Side-chain changes in a minibinder against a Halomonas ImmA/IrrE metallo-endopeptidase

The starting design is a helical minibinder of 92 residues that rests its third helix against an ImmA/IrrE family metallo-endopeptidase from Halomonas, with its second helix supplying contacts along the edge. The structures here are computed, and every effect on binding is a prediction drawn from them, with nothing measured.

Target sequence: MSCRKLTTKVTPQSRESIQCEAQSFRDTLELSAPKVPIVHIYEVLQHVAEDELDLEVLEDDELPDEEAKTFPDTRLVQVRQSVYDAAFDGHARSRFTLAHELGHYFMHRDQPASFSRATNFPIFCDSEWQADRFASELLIDRRLFDSSWSVEQIMETFGVSRKAAKIALDDKLDEEKKKGHS

Starting binder: NKELKEIFFAKFRKYEKELRKILDEAEKSDLSDDAKEKIKKIVDKMLDKIEEFMEKIETTEDDEELEEIFEVFLLAFRFALLKIRRIIRNNQ

Modelled complex:
Amino acid sequence: MSCRKLTTKVTPQSRESIQCEAQSFRDTLELSAPKVPIVHIYEVLQHVAEDELDLEVLEDDELPDEEAKTFPDTRLVQVRQSVYDAAFDGHARSRFTLAHELGHYFMHRDQPASFSRATNFPIFCDSEWQADRFASELLIDRRLFDSSWSVEQIMETFGVSRKAAKIALDDKLDEEKKKGHS
Amino acid sequence: NKELKEIFFAKFRKYEKELRKILDEAEKSDLSDDAKEKIKKIVDKMLDKIEEFMEKIETTEDDEELEEIFEVFLLAFRFALLKIRRIIRNNQ
């Protein structure tokens, strides 16, 4: 099974808007620790606010095309058992998958019905790009490190993959250059 | 314990007042009718949850369980605030 996760058109959000959304998420929820307790957040939303999130942890063969899937308008998230267990155990890739789906859950409700059939749209309207951006900005708070950090420090501090940490560090370096210093 | 419950009840009443203020300000604002309706739904749900959790706190005696109940409510409340802030920001 080599199908890509299908992206859909959503209302546009800039990179900076998504960064602000993720920072607001951390700040409003008072998530003071660098490593986001993503599984705990899901468990609270599922068990206490039963009409906030419906989580279905499915056998892997019941969700064969993707690791997880979100239906924002019905507040449903489906995730493979193996992915959920790995995220609970602290594995970076699976933690990112859950943060990605939380992005869909939080940002992608109430989209115009016509958007579900759109096939060409700019990246700022791309649901998968937005969810990836949200997951990255949520898990790696750029306010808690600077460009002198190593990729390994970012990985350990935030519980993220080397790829995610490298992207975040590159983004931090680019941001610093744009502010008039090199 | 009774003192812990009184602390939590005071916090619930504060959050209830905060929610009612948010709704009043939204209704008086230039937000769209759609945004106002969405905010009202969120606030009404949270006001119902406050009553539900106050009943849970009242009938619970174990201090560790009381702390857990309140902590869970607080996360849900903060999430509701996130949704409201996003609605306001997107209405621009």
């Amino acid at each position: 099974m080599s199908c890509r996760k299908l992206t859909t058109k959503v209302t546009p959000q800039s990179r900076e808007s998504i960064q602000c959304e993720a920072q607001s998420f951390r700040d409003t929820l008072e998530l003071s620790a660098p490593k986001v307790p993503i599984v705990h957040i899901y468990e609270v939303l599922q068990h206490v606010a039963e009409d906030e999130l419906d989580l279905e942890v499915l056998e892997d063969d019941e969700l064969p095309d993707e690791e997880a899937k979100t239906f924002p308008d019905t507040r449903l998230v489906q995730v493979r058992q193996s992915v959920y267990d790995a995220a609970f155990d602290g594995h970076a890739r699976s933690r990112f998958t859950l943060a990605h789906e939380l992005g869909h859950y939080f940002m992608h409700r109430d989209q115009p019905a016509s958007f579900s059939r759109a096939t060409n749209f700019p990246i700022f309207c791309d649901s998968e790009w937005q969810a990836d951006r949200f997951a990255s900005e949520l898990l790696i708070d750029r306010r808690l490190f600077d460009s002198s950090w190593s990729v390994e420090q970012i990985m350990e501090t935030f519980g993220v993959s080397r790829k995610a940490a490298k992207i975040a560090l590159d983004d931090k370096l680019d941001e610093e250059k744009k502010k008039g210093h090199s | 314990n009774k003192e812990l419950k009184e602390i939590f009840f005071a916090k619930f009443r504060k959050y209830e007042k905060e929610l009612r203020k948010i709704l009043d300000e939204a209704e008086k604002s230039d937000l769209s009718d759609d945004a106002k309706e969405k905010i009202k739904k969120i606030v009404d749900k949270m006001l119902d949850k406050i009553e539900e959790f106050m009943e849970k706190i009242e009938t619970t005696e174990d201090d560790e369980e009381l702390e857990e109940i309140f902590e869970v409510f607080l996360l849900a409340f903060r999430f509701a605030l996130l949704k409201i802030r996003r609605i306001i920001r997107n209405n621009q």

On helix 3, the binder's V72, L75, F79 and L82 cover a largely hydrophobic patch made of target F25, L29, V44, L45, V48, Y105 and F106. Charged pairs surround it: binder R86 and R89 meet target E21, and binder K38 and K45, on helix 2, meet target D110 and D51. Each step changes one binder residue in the running best, initially this design, and is compared with it.

The first step is K49M, on helix 2, where the lysine hydrogen-bonds to the backbone of target V48. The change is predicted to diminish binding sharply, and the starting design stays. The variant has no reliable pose to inspect. Methionine has similar reach but no charged amine, so losing that polar anchor is a plausible cause.

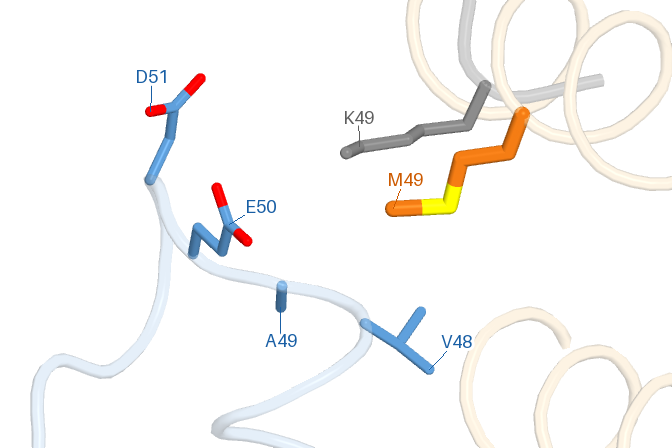
K49M beside target V48, A49, E50 and D51, with the old side chain in gray, the new one in orange and target residues in blue. These views use one predicted model apiece and draw its polar contacts as dashes; the text counts only contacts that most of the models share.

Next comes R78Y, on helix 3. The arginine lies against target L29 and forms a salt bridge with target E30. The modelled interaction gets stronger, and this becomes the running best. The binder shifts, and the tyrosine settles against target S24, F25, T28 and F106. Binder K11 and Y15, on helix 1, pick up target E30, binder K45 trades target D51 for E50, and binder L82 leaves target F25 and T28. The ring probably suits this partly aromatic surface, though the rearrangement may share the credit.

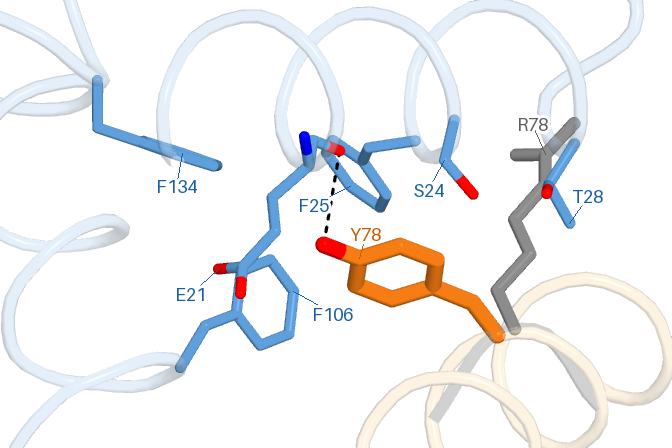
R78Y with target E21, S24, F25, T28, F106 and F134, the old binder laid onto the new pose.

K49M is then tried on the Y78 design, where the lysine forms a salt bridge with target E50. It is expected to reduce affinity greatly and is dropped. No dependable placement emerges, but a neutral methionine cannot replace that charge pair.

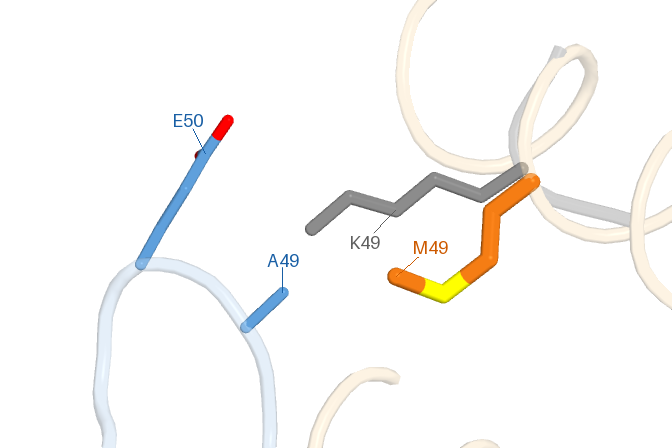
K49M near target A49 and E50, the variant laid onto the earlier design's pose.

R85K alters a helix 3 arginine that hydrogen-bonds to target S24. Predicted binding is essentially unchanged, so R85 stays. The lysine only grazes target E21, which suggests that the bond to the serine is worth little in this pose.

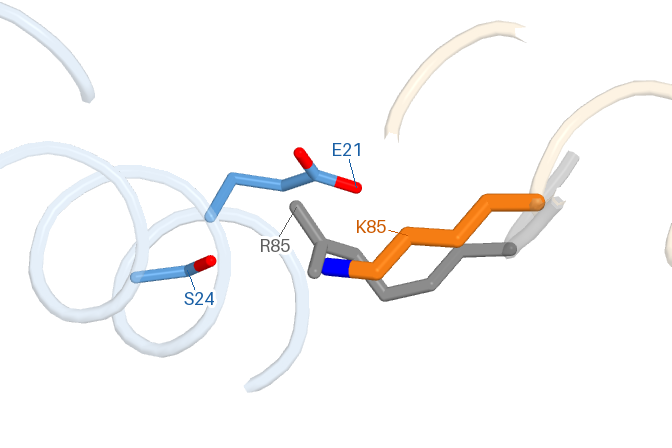
R85K beside target E21 and S24.

Y78S replaces the ring lying on target S24, F25, T28 and F106. This is predicted to destabilize the complex severely, and the tyrosine is kept. The variant's position is uncertain. Serine retains a hydroxyl but is presumably far too small to cover the same surface.

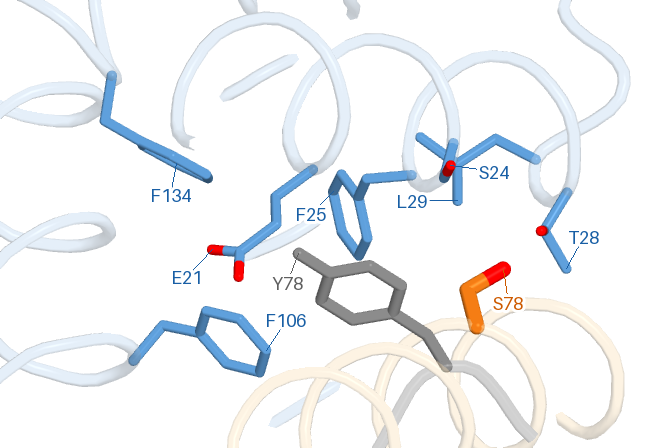
Y78S among target E21, S24, F25, T28, L29, F106 and F134.

Near the end of helix 3, R89N changes an arginine that forms a salt bridge with target E21. The modelled interaction gets much weaker, leaving the running best as it is. The asparagine makes no lasting contact. Binder R86 gains a hydrogen bond to the backbone of target F106, but binder V72 loses target V48 and binder R85 loses target S24. A short, neutral side chain seems unable to hold this end of the helix in place.

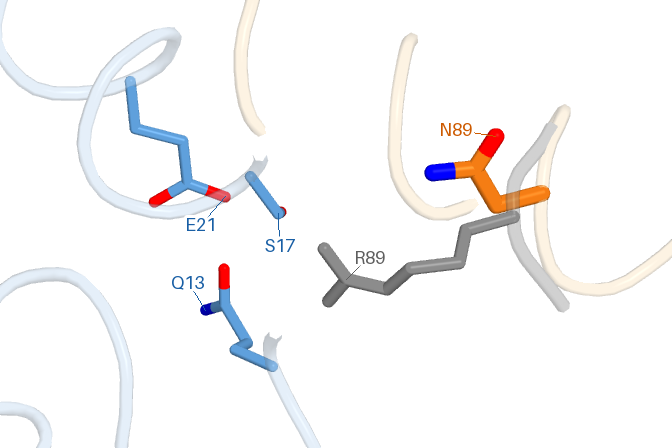
R89N near target Q13, S17 and E21.

Toward the other end of that helix, V72N changes a valine nestled against target V44, H47 and V48. A large drop in affinity is expected, and the valine stays. There is no trustworthy pose, but a polar amide is probably a poor match for the target's two valines.

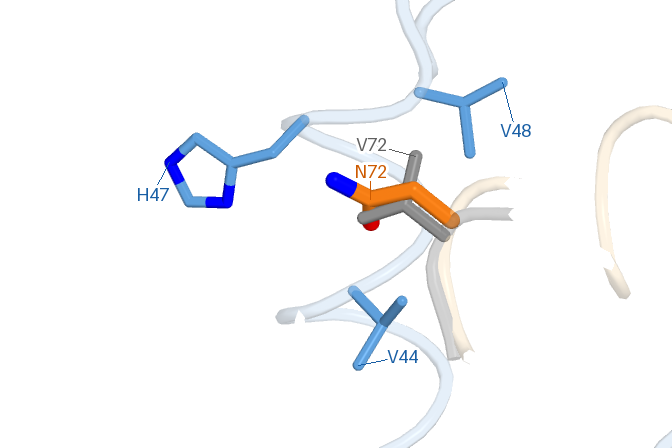
V72N beside target V44, H47 and V48.

R89S puts serine in place of the arginine paired with target E21. It is predicted to diminish binding heavily and is set aside. The binder cannot be placed with confidence. Serine, like asparagine, lacks both length and charge, so the missing salt bridge is the likely common cause.

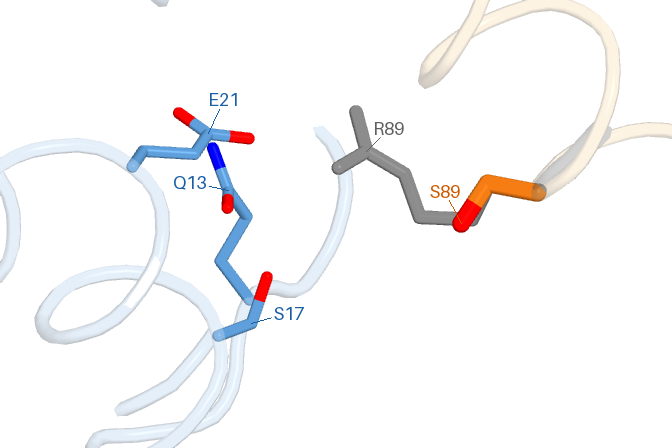
R89S near target Q13, S17 and E21, the variant laid onto the earlier design's pose.

L75M changes a helix 3 leucine in the middle of the hydrophobic patch, touching target F25, L29, V44, L45 and V48. It is predicted to boost binding greatly, and the running best now carries Y78 and M75. The methionine touches the same residues. Elsewhere, binder F77 gains target T28, binder L82 gains target E21, and binder R86 hydrogen-bonds to the backbone of target D110. The flexible, unbranched side chain may fit the hollow more comfortably and let the whole helix seat better.

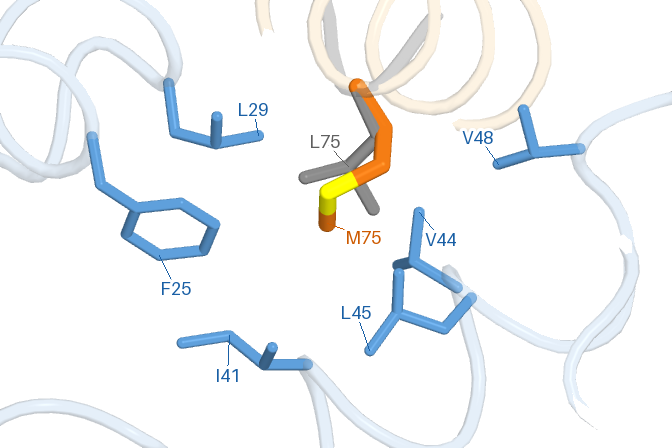
L75M among target F25, L29, I41, V44, L45 and V48.

I42L, on helix 2, concerns a residue with no persistent target contact. The modelled interaction stays about level, and I42 is retained. The leucine makes no steady contact either, as might be expected of a mild swap away from the interface.

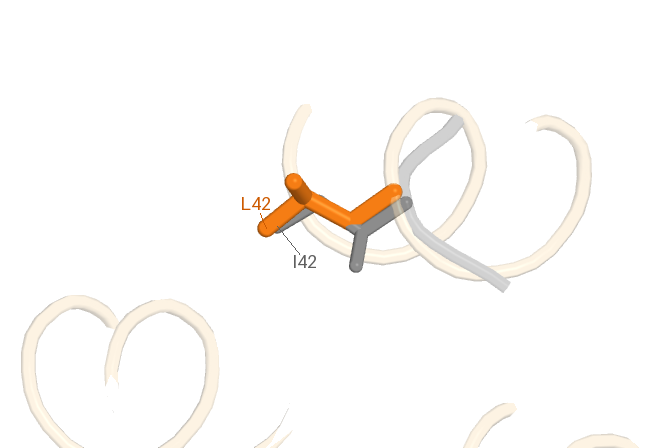
I42L, with no target residue close enough to be drawn.

V72Y replaces the valine that now rests on target H47 and V48. The complex is predicted to be strongly destabilized, so the change is discarded. The tyrosine touches target V44 and H47, without V48. Along the binder, M75 loses target V44, F77 loses target T28, L74 moves from target E30 to T28, and F70 gains target E30. The bulky ring probably pushes the helix out of its seat. With the asparagine result, this points to a small nonpolar site.

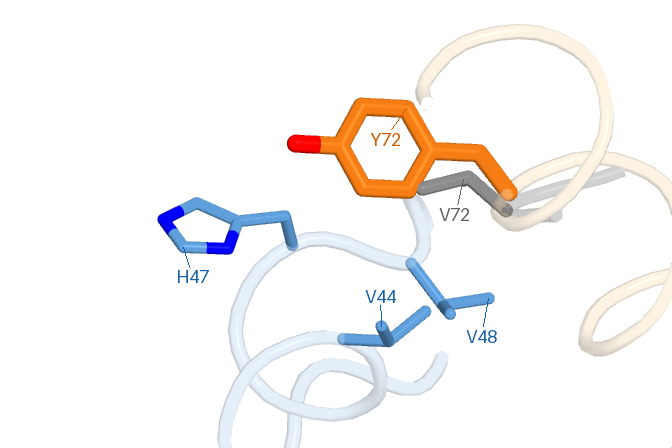
V72Y beside target V44, H47 and V48.

K49M is now applied to the design with Y78 and M75, where the lysine only brushes target A49 and E50. The modelled interaction gets far weaker, and K49 stays. Again the pose is unresolved. Such slight contact does not explain the loss, so no single bond accounts for all the K49M results. Positive charge near target E50 and D51 may be what matters.

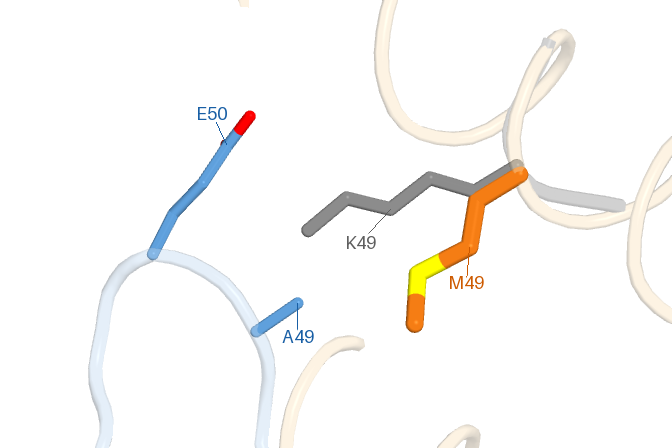
K49M near target A49 and E50, the variant laid onto the earlier design's pose.

R86S changes a helix 3 arginine that hydrogen-bonds to the backbone of target R109 and D110. This is expected to reduce affinity a great deal and is not carried forward. The serine has no steady contact with the target, most likely because reaching that loop takes a long hydrogen-bond donor.

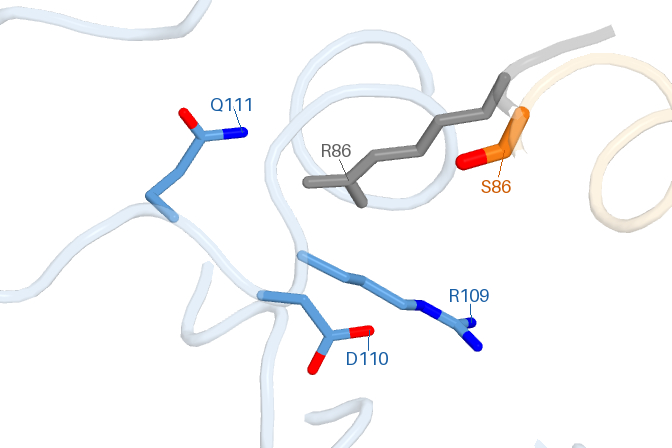
R86S near target R109, D110 and Q111.

Y78N follows. By now the tyrosine hydrogen-bonds to the side chain and backbone of target E21 while covering target S24, F25, T28 and F106. Binding is predicted to diminish steeply, and Y78 remains. No convincing pose is found. Since the original arginine is tolerated better than either small polar residue, this site appears to need size, with the ring the best fit tried.

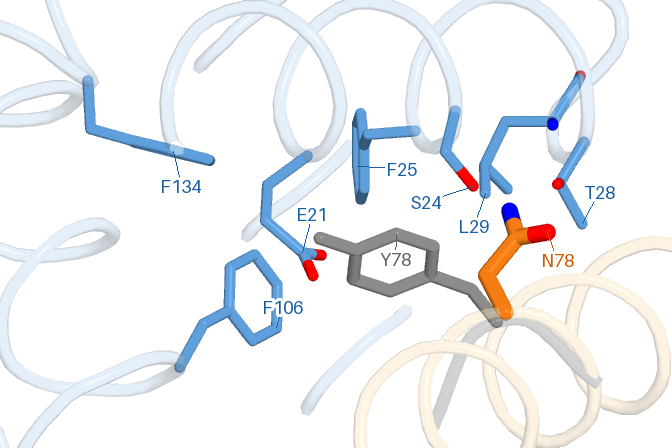
Y78N among target E21, S24, F25, T28, L29, F106 and F134, the variant laid onto the earlier design's pose.

L82H changes a helix 3 leucine lying against target E21 and F106. It is predicted to destabilize the complex, so the leucine is kept. The histidine preserves both contacts and adds hydrogen bonds to target E21 and the backbone of target F106, but binder R89 loses its salt bridge with target E21. The new bonds apparently fail to repay that loss and the cost of burying a polar ring.

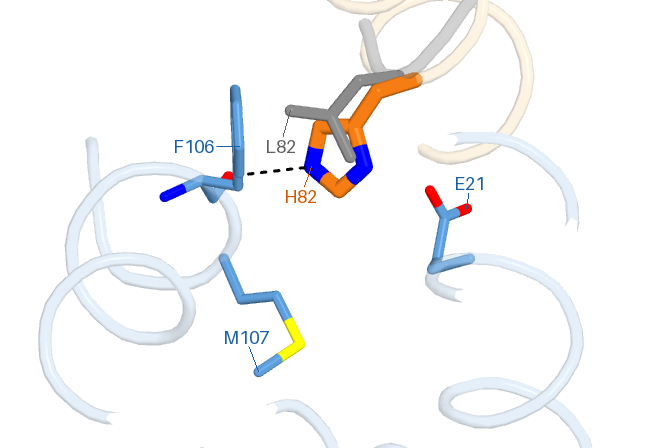
L82H beside target E21, F106 and M107.

R85K is tried in the M75 design, where the arginine lies against target E21, forms a salt bridge with it and hydrogen-bonds to target S24. The modelled interaction gets weaker, and R85 stays. Lysine keeps only the salt bridge. Binder Y78 loses its hydrogen bonds to target E21 and binder L82 loses contact with that residue, although Y78 gains target L29 and binder R86 pairs with target D110. The same swap was neutral earlier, so arginine's broad head probably matters once it belongs to this network around the glutamate.

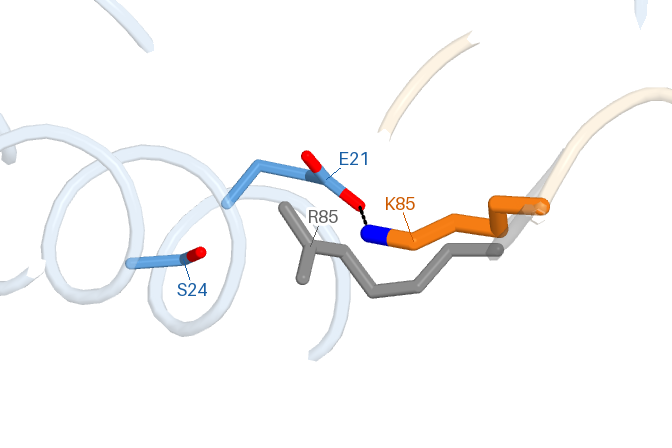
R85K with target E21 and S24.

F70H alters a helix 3 phenylalanine that just skims target E30. No real change in affinity is expected, and F70 is retained. The histidine skims the same residue, so this position seems too peripheral for the swap to matter.

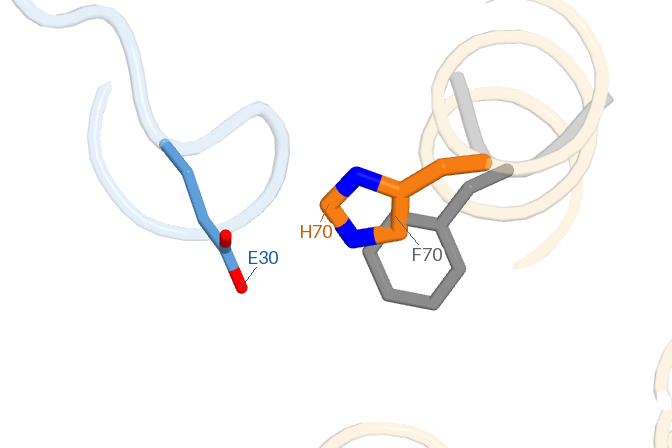
F70H near target E30.

A76V enlarges a helix 3 alanine in faint contact with target V48. The change is predicted to diminish binding drastically and is rejected. The valine's contact is just as faint, while binder R86 loses its hydrogen bond to the backbone of target D110. These contacts hardly explain so large an effect. A branched side chain might crowd the binder's own core or distort the helix.

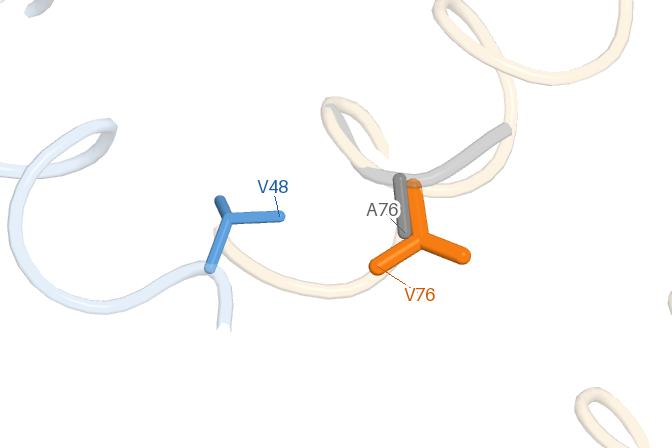
A76V near target V48.

The best design overall carries R78Y and L75M. It has a confidently modelled interface and is predicted to bind far more strongly than the start.

Final binder: NKELKEIFFAKFRKYEKELRKILDEAEKSDLSDDAKEKIKKIVDKMLDKIEEFMEKIETTEDDEELEEIFEVFLMAFYFALLKIRRIIRNNQ

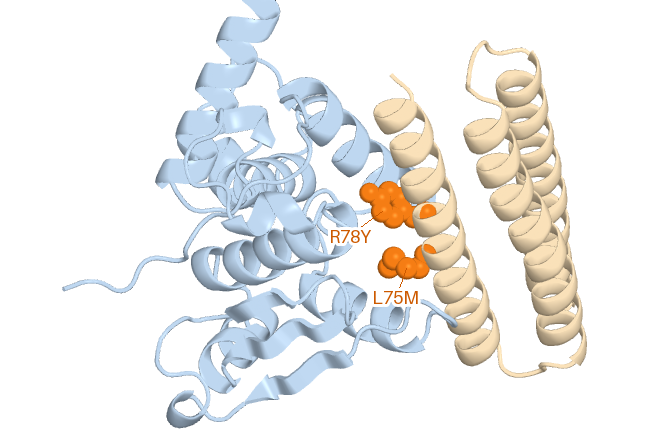
The whole final complex, with the target in pale blue, the binder in pale orange and the side chains that differ from the start as orange spheres.

For this target, the predictions favor a binder helix with a closely fitted nonpolar center. That means flexible methionine at binder position 75, over target F25, L29, V44, L45 and V48, and a large aromatic at 78, where tyrosine covers target F25 and F106 and bonds to target E21. Compact valine suits binder position 72, alanine 76 and leucine 82. Binder F79 also lies on this patch, though its contribution is untested.

Around that center, the predictions favor long, positively charged binder side chains: arginines at 85 and 89 for target E21, arginine at 86 for the backbone of target R109 and D110, and lysine at 49 near target E50. Binder positions 42 and 70 tolerate the swaps tried. The changes to avoid are small polar residues at binder positions 78, 86 and 89, polar ones at 72 and 82, added bulk at 72 and 76, and methionine at 49.